Researcher: The target is a bacterial Pleckstrin homology domain-containing protein, with this sequence: MGFFDELMGNASEANIEKLEEQLDDILVDYEEIESGFKVLRDLFVFTDRRLLLVDKQGMTGKKVEYHSIPYKSITHFSVETAGSFDLDSELKIWISGSSEPIGKLFKKNSPIEDVQKTLASHVL

The starting binder is a nanobody, numbered sequentially along its chain: QVQLQESGGGLVQPGGSLRLSCAASGFTFSSRMMSWVRQAPEKGLEWVSTIRQSGKKAYYKDSVKGRFTVSRDNAKNTLYLQMNSLKPEDAAQYYCARPARGKPPENPGNLDLRGQGTQVTVSS

Backbone model:
């Protein structure tokens, strides 16, 4: 059972201690996780320092990418939806120095509203 | 409401041991780093130890390393400090504390919550 499976449905504050344990080798001294959201194959981890995108890669999903995005490097973001947040949506995040956004697909009943509000609270 | 309540202080002889406890209430204990700080009459507030949310990683003031052990039980919302090989210079009022997010906890000015403390006295 992989670390993503242990976080399934558990991206609330009640699971932060397990998330801290799983990300111990990535977090720097005194960095605190504030929230985490599991979306498809991705984990959105908001800390007091950065947005950490944890992405399973490859055909088996055994490769894991840890993408560290300092909040001040985020220039803008967008949410495109099929009329409401309870339907399929796409979050795009633009970072300084890159012309292509990071695009993340949110399926129906995904926590896109909470994710975008959390992102806004750190960027704006 | 939000509270930290320490217990377990007392009088010990040099070389003795004490175990301090701190009951936390009113906040999600498992989502926060926790600290012990102390104050002797002739000194300001002094950082002793900090433990991360999972309890797997801890930091200590150099003068207490190897003698003091911080631990936590997230199911009981309780922080502990095991103090062994106590010295006269360890005598102080000991406080359970919650560091402010995003700031080094070794600076005691970076606390956002502190208990009333428990007295540790070391005498021959």
């Amino acid at each position: 059972m992989g670390f993503f499976d242990e976080l399934m449905g558990n991206a609330s504050e009640a699971n932060i201690e397990k998330l801290e344990e799983q990300l111990d080798d990535i977090l720097v001294d005194y960095e605190e996780i504030e929230s985490g959201f599991k979306v498809l194959r991705d984990l959105f981890v908001f800390t007091d320092r950065r947005l950490l995108l944890v992405d399973k890669q490859g055909m088996t999903g055994k490769k894991v990418e840890y993408h560290s995005i300092p909040y001040k490097s985020i220039t803008h973001f967008s949410v495109e939806t099929a009329g409401s947040f309870d339907l399929d949506s796409e979050l795009k995040i633009w970072i300084s120095g890159s012309s292509e956004p990071i695009g993340k697909l949110f399926k129906k009943n995904s926590p896109i509203e909470d994710v975008q509000k959390t992102l806004a609270s750190h960027v704006l | 409401q939000v509270q930290l309540q320490e217990s377990g202080g007392g009088l010990v002889q040099p070389g003795g041991s004490l175990r301090l406890s701190c009951a936390a209430s009113g906040f999600t204990f498992s989502s926060r780093m926790m600290s012990w700080v102390r104050q002797a009459p002739e000194k300001g507030l002094e950082w002793v130890s900090t433990i991360r949310q999972s309890g797997k990683k801890a930091y200590y003031k150099d003068s207490v390393k190897g003698r003091f052990t911080v631990s936590r039980d997230n199911a009981k919302n309780t922080l502990y400090l095991q103090m062994n090989s106590l010295k006269p210079e360890d005598a102080a009022q000991y406080y359970c504390a919650r560091p402010a997010r995003g700031k080094p906890p070794e600076n005691p000015g970076n606390l956002d919550l502190r208990g009333q403390g428990t007295q540790v006295t070391v005498s021959s």

Modeller: All structures and binding changes here are computed predictions, and none is confirmed by measurement.

Researcher: My claim is that the binder's S54→K mutant and the starting design are predicted to bind about equally. True or false?

Modeller: False; the mutant is predicted to bind worse. S54, in the binder's CDR2 loop, just brushes E17, E20 and E21 on a target helix. Lysine would complement their charge, but the mutant has no reliable modelled placement. A long side chain may not fit here. Serine stays.

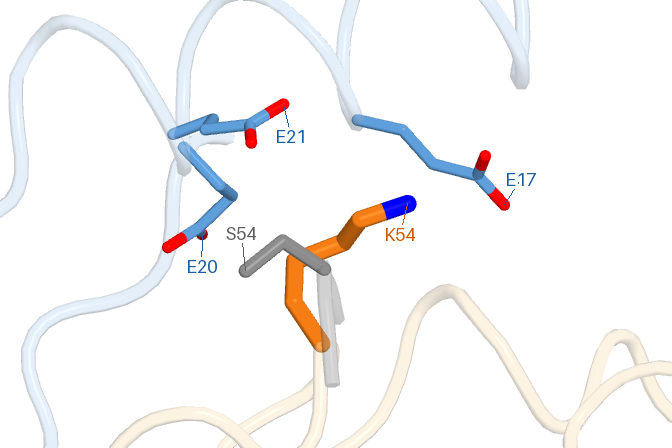
S54→K beside target E17, E20 and E21, with the old side chain gray, the new one orange and target residues blue. Dashes in these pictures mark polar contacts in a single prediction; the discussion ignores those that don't recur across predictions.

Researcher: Does M33→K leave the binder's predicted affinity intact?

Modeller: No, predicted affinity drops. M33, in CDR1, rests against target Y30 and E32, and its backbone hydrogen-bonds to E32. The lysine complex is too uncertain to read, but a charged tip may be a poor replacement for methionine's nonpolar surface beside the tyrosine. Methionine stays.

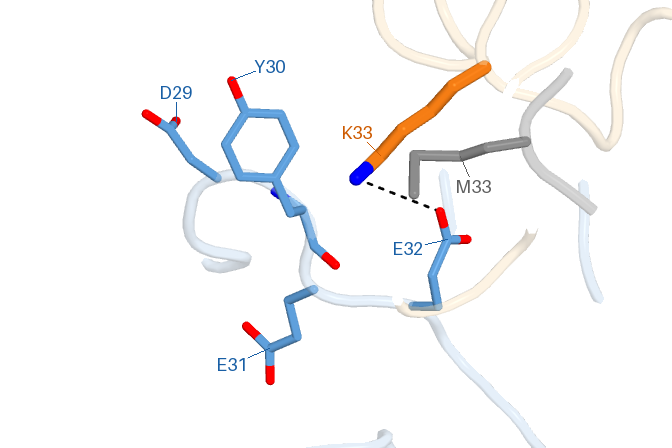
M33→K with target D29, Y30, E31 and E32.

Researcher: After S54→R, is the binder expected to bind more or less avidly?

Modeller: Less avidly, by prediction. Serine's light contact with the target's helical glutamates gives way to an uncertain binding arrangement. Arginine, like lysine, is long and positive, so opposite charge alone seems insufficient here. The substitution is dropped.

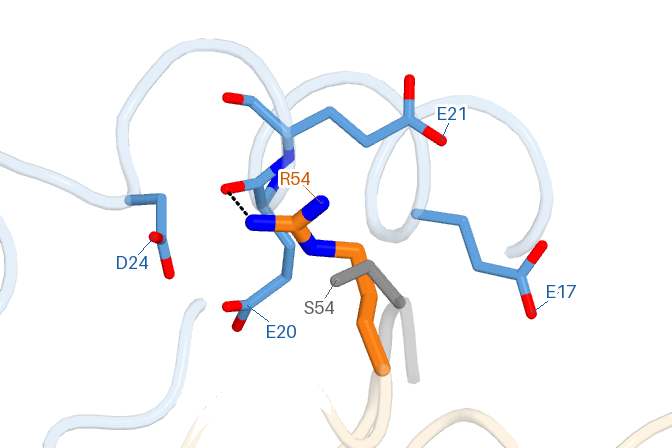
S54→R with target E17, E20, E21 and D24.

Researcher: Would R101→I make any difference to predicted binding?

Modeller: Yes, the mutant is predicted to bind more weakly. R101, in CDR3, lies against target E32 and E34 and forms a salt bridge with E32. Isoleucine yields no dependable structure of the complex. Its shorter side chain, branched near the backbone, may cover this surface poorly. Arginine stays.

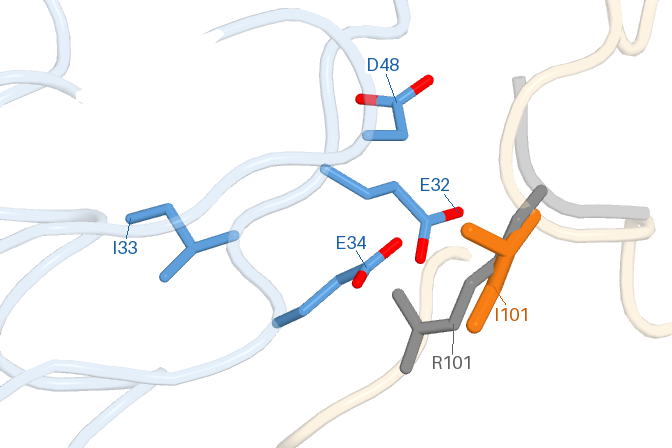
R101→I with target E32, I33, E34 and D48.

Researcher: Suppose S54→E is introduced into the binder. What happens to its binding?

Modeller: It is expected to weaken. A negative side chain replaces serine beside target E17, E20 and E21, and its contacts cannot be assigned with confidence. Repulsion may contribute, but long residues of either charge fare worse, suggesting that size is the shared problem. S54 is kept.

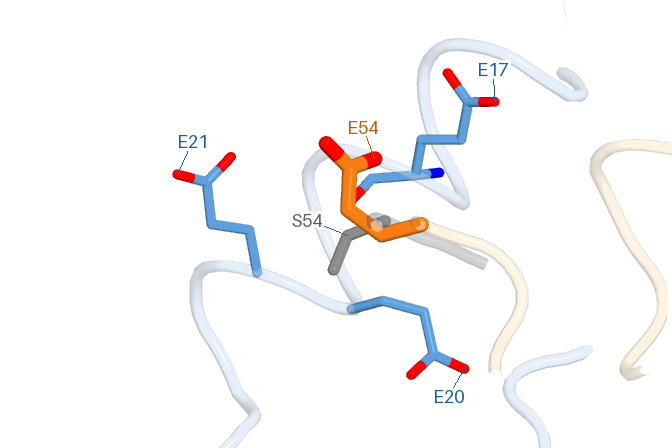
S54→E with target E17, E20 and E21.

Researcher: Tell me whether M33→R leaves predicted binding better or worse than in the best design so far.

Modeller: Worse, the prediction says. Methionine's contact with target Y30 and E32 has no trustworthy counterpart in the mutant. Taken with lysine, this suggests that the position prefers a nonpolar side chain despite the acids around it. The starting design still stands.

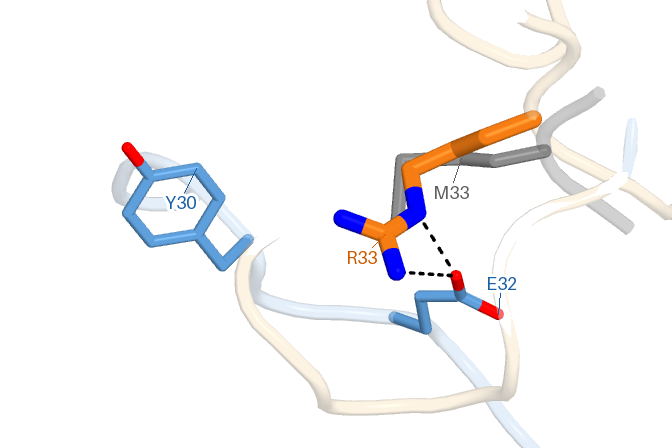
M33→R with target Y30 and E32.

Researcher: The R101→M mutant and the best design so far are predicted to bind about equally. True or false?

Modeller: True, their computed binding is about equal. Methionine still lies against target E32 and E34, though the salt bridge goes, as does the backbone hydrogen bond from binder G102 to target D48. The positive charge therefore appears dispensable if the side chain can cover the surface. With no gain, arginine remains.

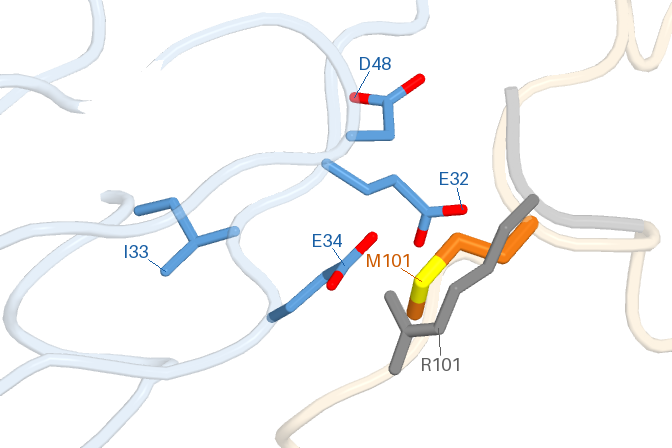
R101→M with target E32, I33, E34 and D48.

Researcher: Does S30→T preserve the predicted affinity?

Modeller: Yes, predicted affinity is intact. S30, in CDR1, grazes target E17. Threonine adds a methyl group and also reaches target E13 and I16, but all these contacts are faint, which probably explains the lack of change. Serine is retained.

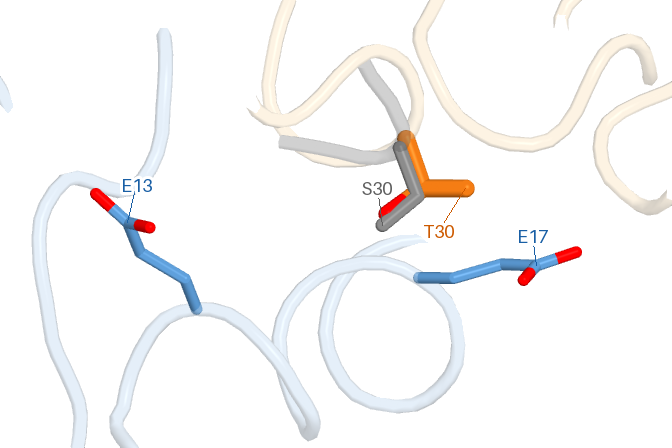
S30→T with target E13 and E17.

Researcher: After T28→L, does the modelled binder hold the target more or less avidly?

Modeller: Apparently neither; modelled binding looks unchanged. In CDR1, T28 only skims target E13, whereas leucine settles against it. Meanwhile, binder R101 loses its packing with target E34. These changes may cancel, or a nonpolar contact with this peripheral glutamate may be worth little. Threonine stays.

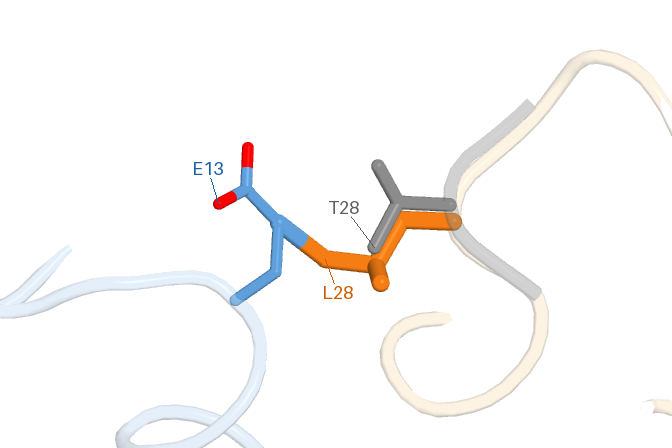
T28→L with target E13.

Researcher: Would the R101→F mutant be expected to bind any differently from the best design so far?

Modeller: Yes, it is predicted to bind more strongly. Phenylalanine keeps the packing with target E32 and E34 and extends it to I33 and D48. The salt bridge is lost, along with the hydrogen bond from binder G102 to target D48. Since isoleucine fares worse and methionine only matches arginine, the benefit probably comes from the broad, flat ring more than from hydrophobicity alone. R101→F is carried forward.

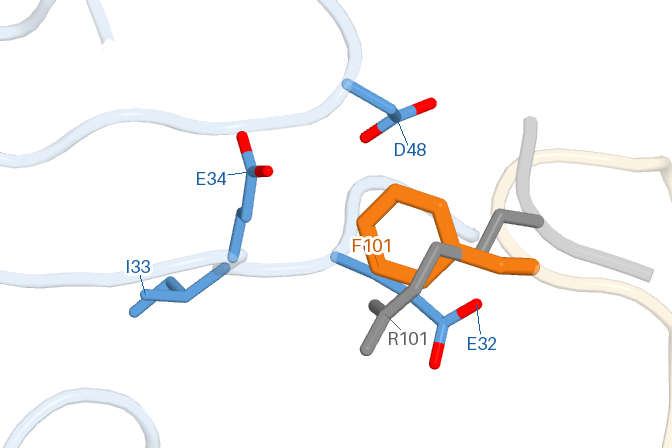
R101→F with target E32, I33, E34 and D48.

Researcher: Suppose S30→G is added to that design. What happens to binding?

Modeller: It is predicted to improve. With F101 present, binder S30 presses against target E17, while glycine hardly meets it. In CDR2, R52 gains a salt bridge to target D24, Q53 a hydrogen bond to E20, and S54 a hydrogen bond to D24, although K56 loses its packing with E21. Glycine's small size or backbone freedom may let CDR2 settle better against the helix. S30→G is kept.

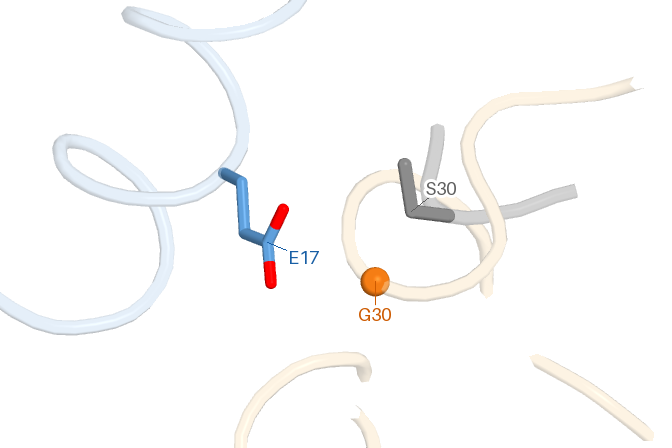
S30→G with target E17.

Researcher: Tell me whether M33→L makes predicted binding better or worse.

Modeller: Better, as computed. Leucine preserves the packing with target Y30 and E32 and the backbone hydrogen bond to E32. Binder T50 now meets target Y30, and binder R52 hydrogen-bonds to the backbone of target D29. Binder S54 shifts its packing from target E21 to D24, while binder Y59 loses a hydrogen bond to D29. Leucine is nonpolar like methionine but more compact, which may seat the neighbouring residues more snugly. M33→L joins the best design so far.

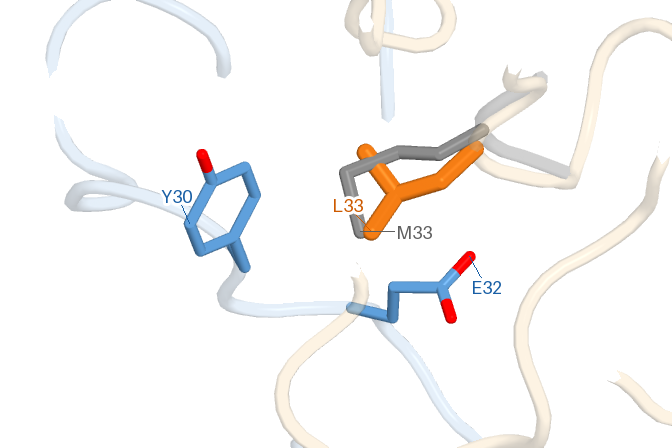
M33→L with target Y30 and E32.

Researcher: My claim is that G30→R leaves predicted binding about equal. True or false?

Modeller: False; the mutant is predicted to bind worse. Where glycine scarcely reaches target E17, arginine lies against it and forms a salt bridge. However, packing is lost between binder S31 and target I16, and between binder S54 and target D24. Bulk here seems to disturb the wider fit by more than the salt bridge repays. Glycine stays.

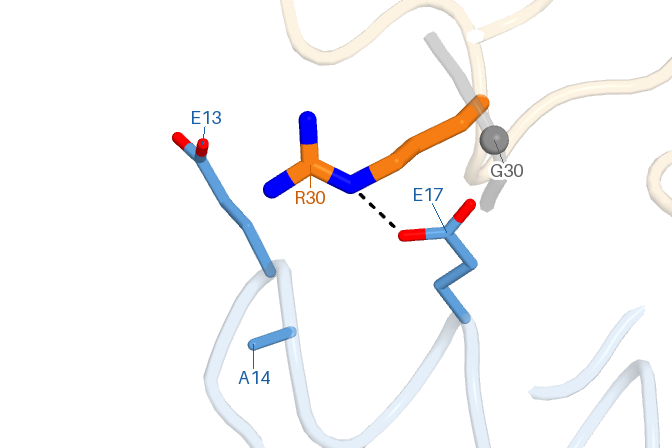
G30→R with target E13, A14 and E17.

Researcher: Does P104→D leave predicted affinity intact?

Modeller: Yes, computed affinity holds. In the best design so far, P104 in CDR3 has no persistent contact with the target, and aspartate only brushes target Y30. The position probably lies far enough out to tolerate a negative charge, even near this acidic site. Proline is retained.

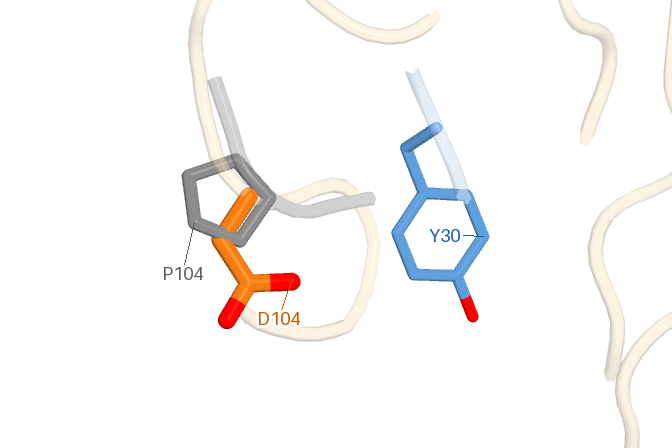
P104→D with target Y30.

Researcher: After Q53→H, is binding expected to be more or less avid?

Modeller: Less avid, going by the prediction. Binder Q53 hydrogen-bonds to target E20 and E32 and rests against E20. Histidine keeps these interactions and adds packing with E32, so the contacts do not explain the decline. Glutamine stays.

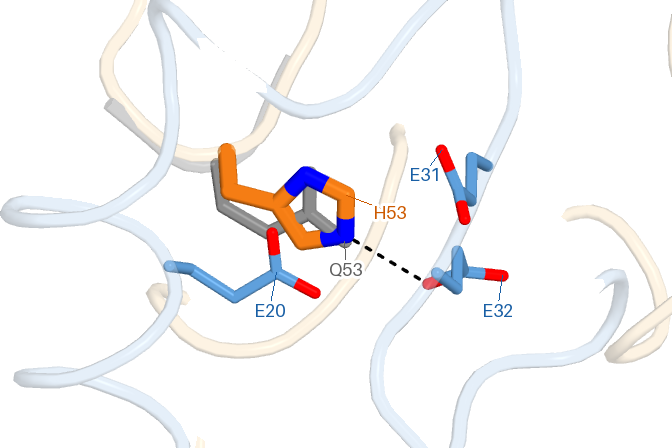
Q53→H with target E20, E31 and E32.

Researcher: Would the Y59→K mutant be predicted to bind any differently from the best design so far?

Modeller: No, predicted binding is essentially the same. Y59, in CDR2, hydrogen-bonds to the backbone of target D29 and lies against D29 and Y30. Lysine keeps the Y30 contact and forms a salt bridge with D29, while binder K57 gains one with target D25. Such bridges must compete with water, so they may only offset the lost tyrosine contacts. Tyrosine stays.

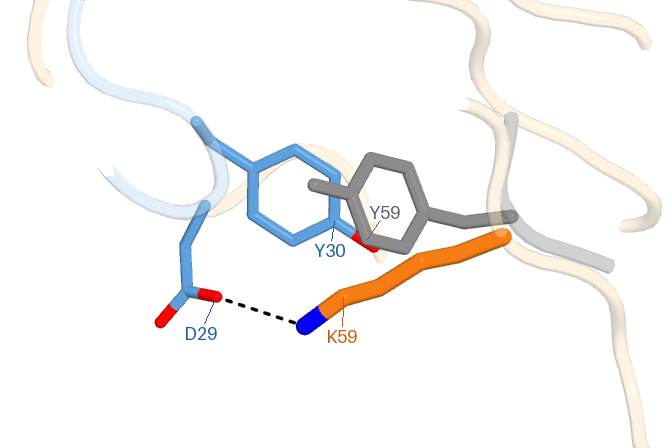
Y59→K with target D29 and Y30.

Researcher: Which design is best overall?

Modeller: The one carrying S30→G/M33→L/R101→F. It is predicted to bind far better than the start, and its interface is modelled with confidence. Its sequence is: QVQLQESGGGLVQPGGSLRLSCAASGFTFGSRLMSWVRQAPEKGLEWVSTIRQSGKKAYYKDSVKGRFTVSRDNAKNTLYLQMNSLKPEDAAQYYCARPAFGKPPENPGNLDLRGQGTQVTVSS

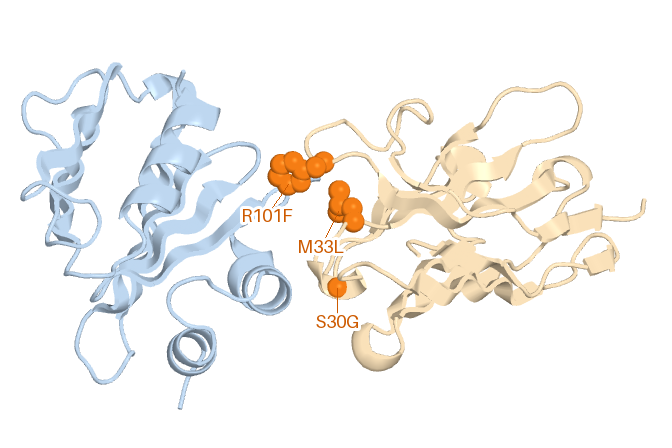
The final complex, with the target pale blue, the binder pale orange and the side chains that differ from the start as orange spheres.

Researcher: What does this target want from a binder?

Modeller: Although the site is acidic, the predictions favor close fit over added positive charge. At binder position 101, they favor an aromatic ring spanning target E32, I33, E34 and D48. At position 33, they favor nonpolar leucine against target E32 and Y30, a tyrosine also contacted by binder T50, Y59, P105 and E106.

Well-placed polar residues carry much of the remaining interface. Binder R32 pairs with target E32, binder R52 with target E20 and D24, and binder Q53 hydrogen-bonds to target E20 and E32. Neither arginine is varied here, so their importance is inferred from contacts.

Beside the target's helix, the predictions favor small binder residues: glycine at 30 and serine at 54. The substitutions at 28, 59 and 104 make little difference. They disfavor long charged side chains at 54, lysine or arginine at 33, arginine at 30, histidine at 53 and isoleucine at 101.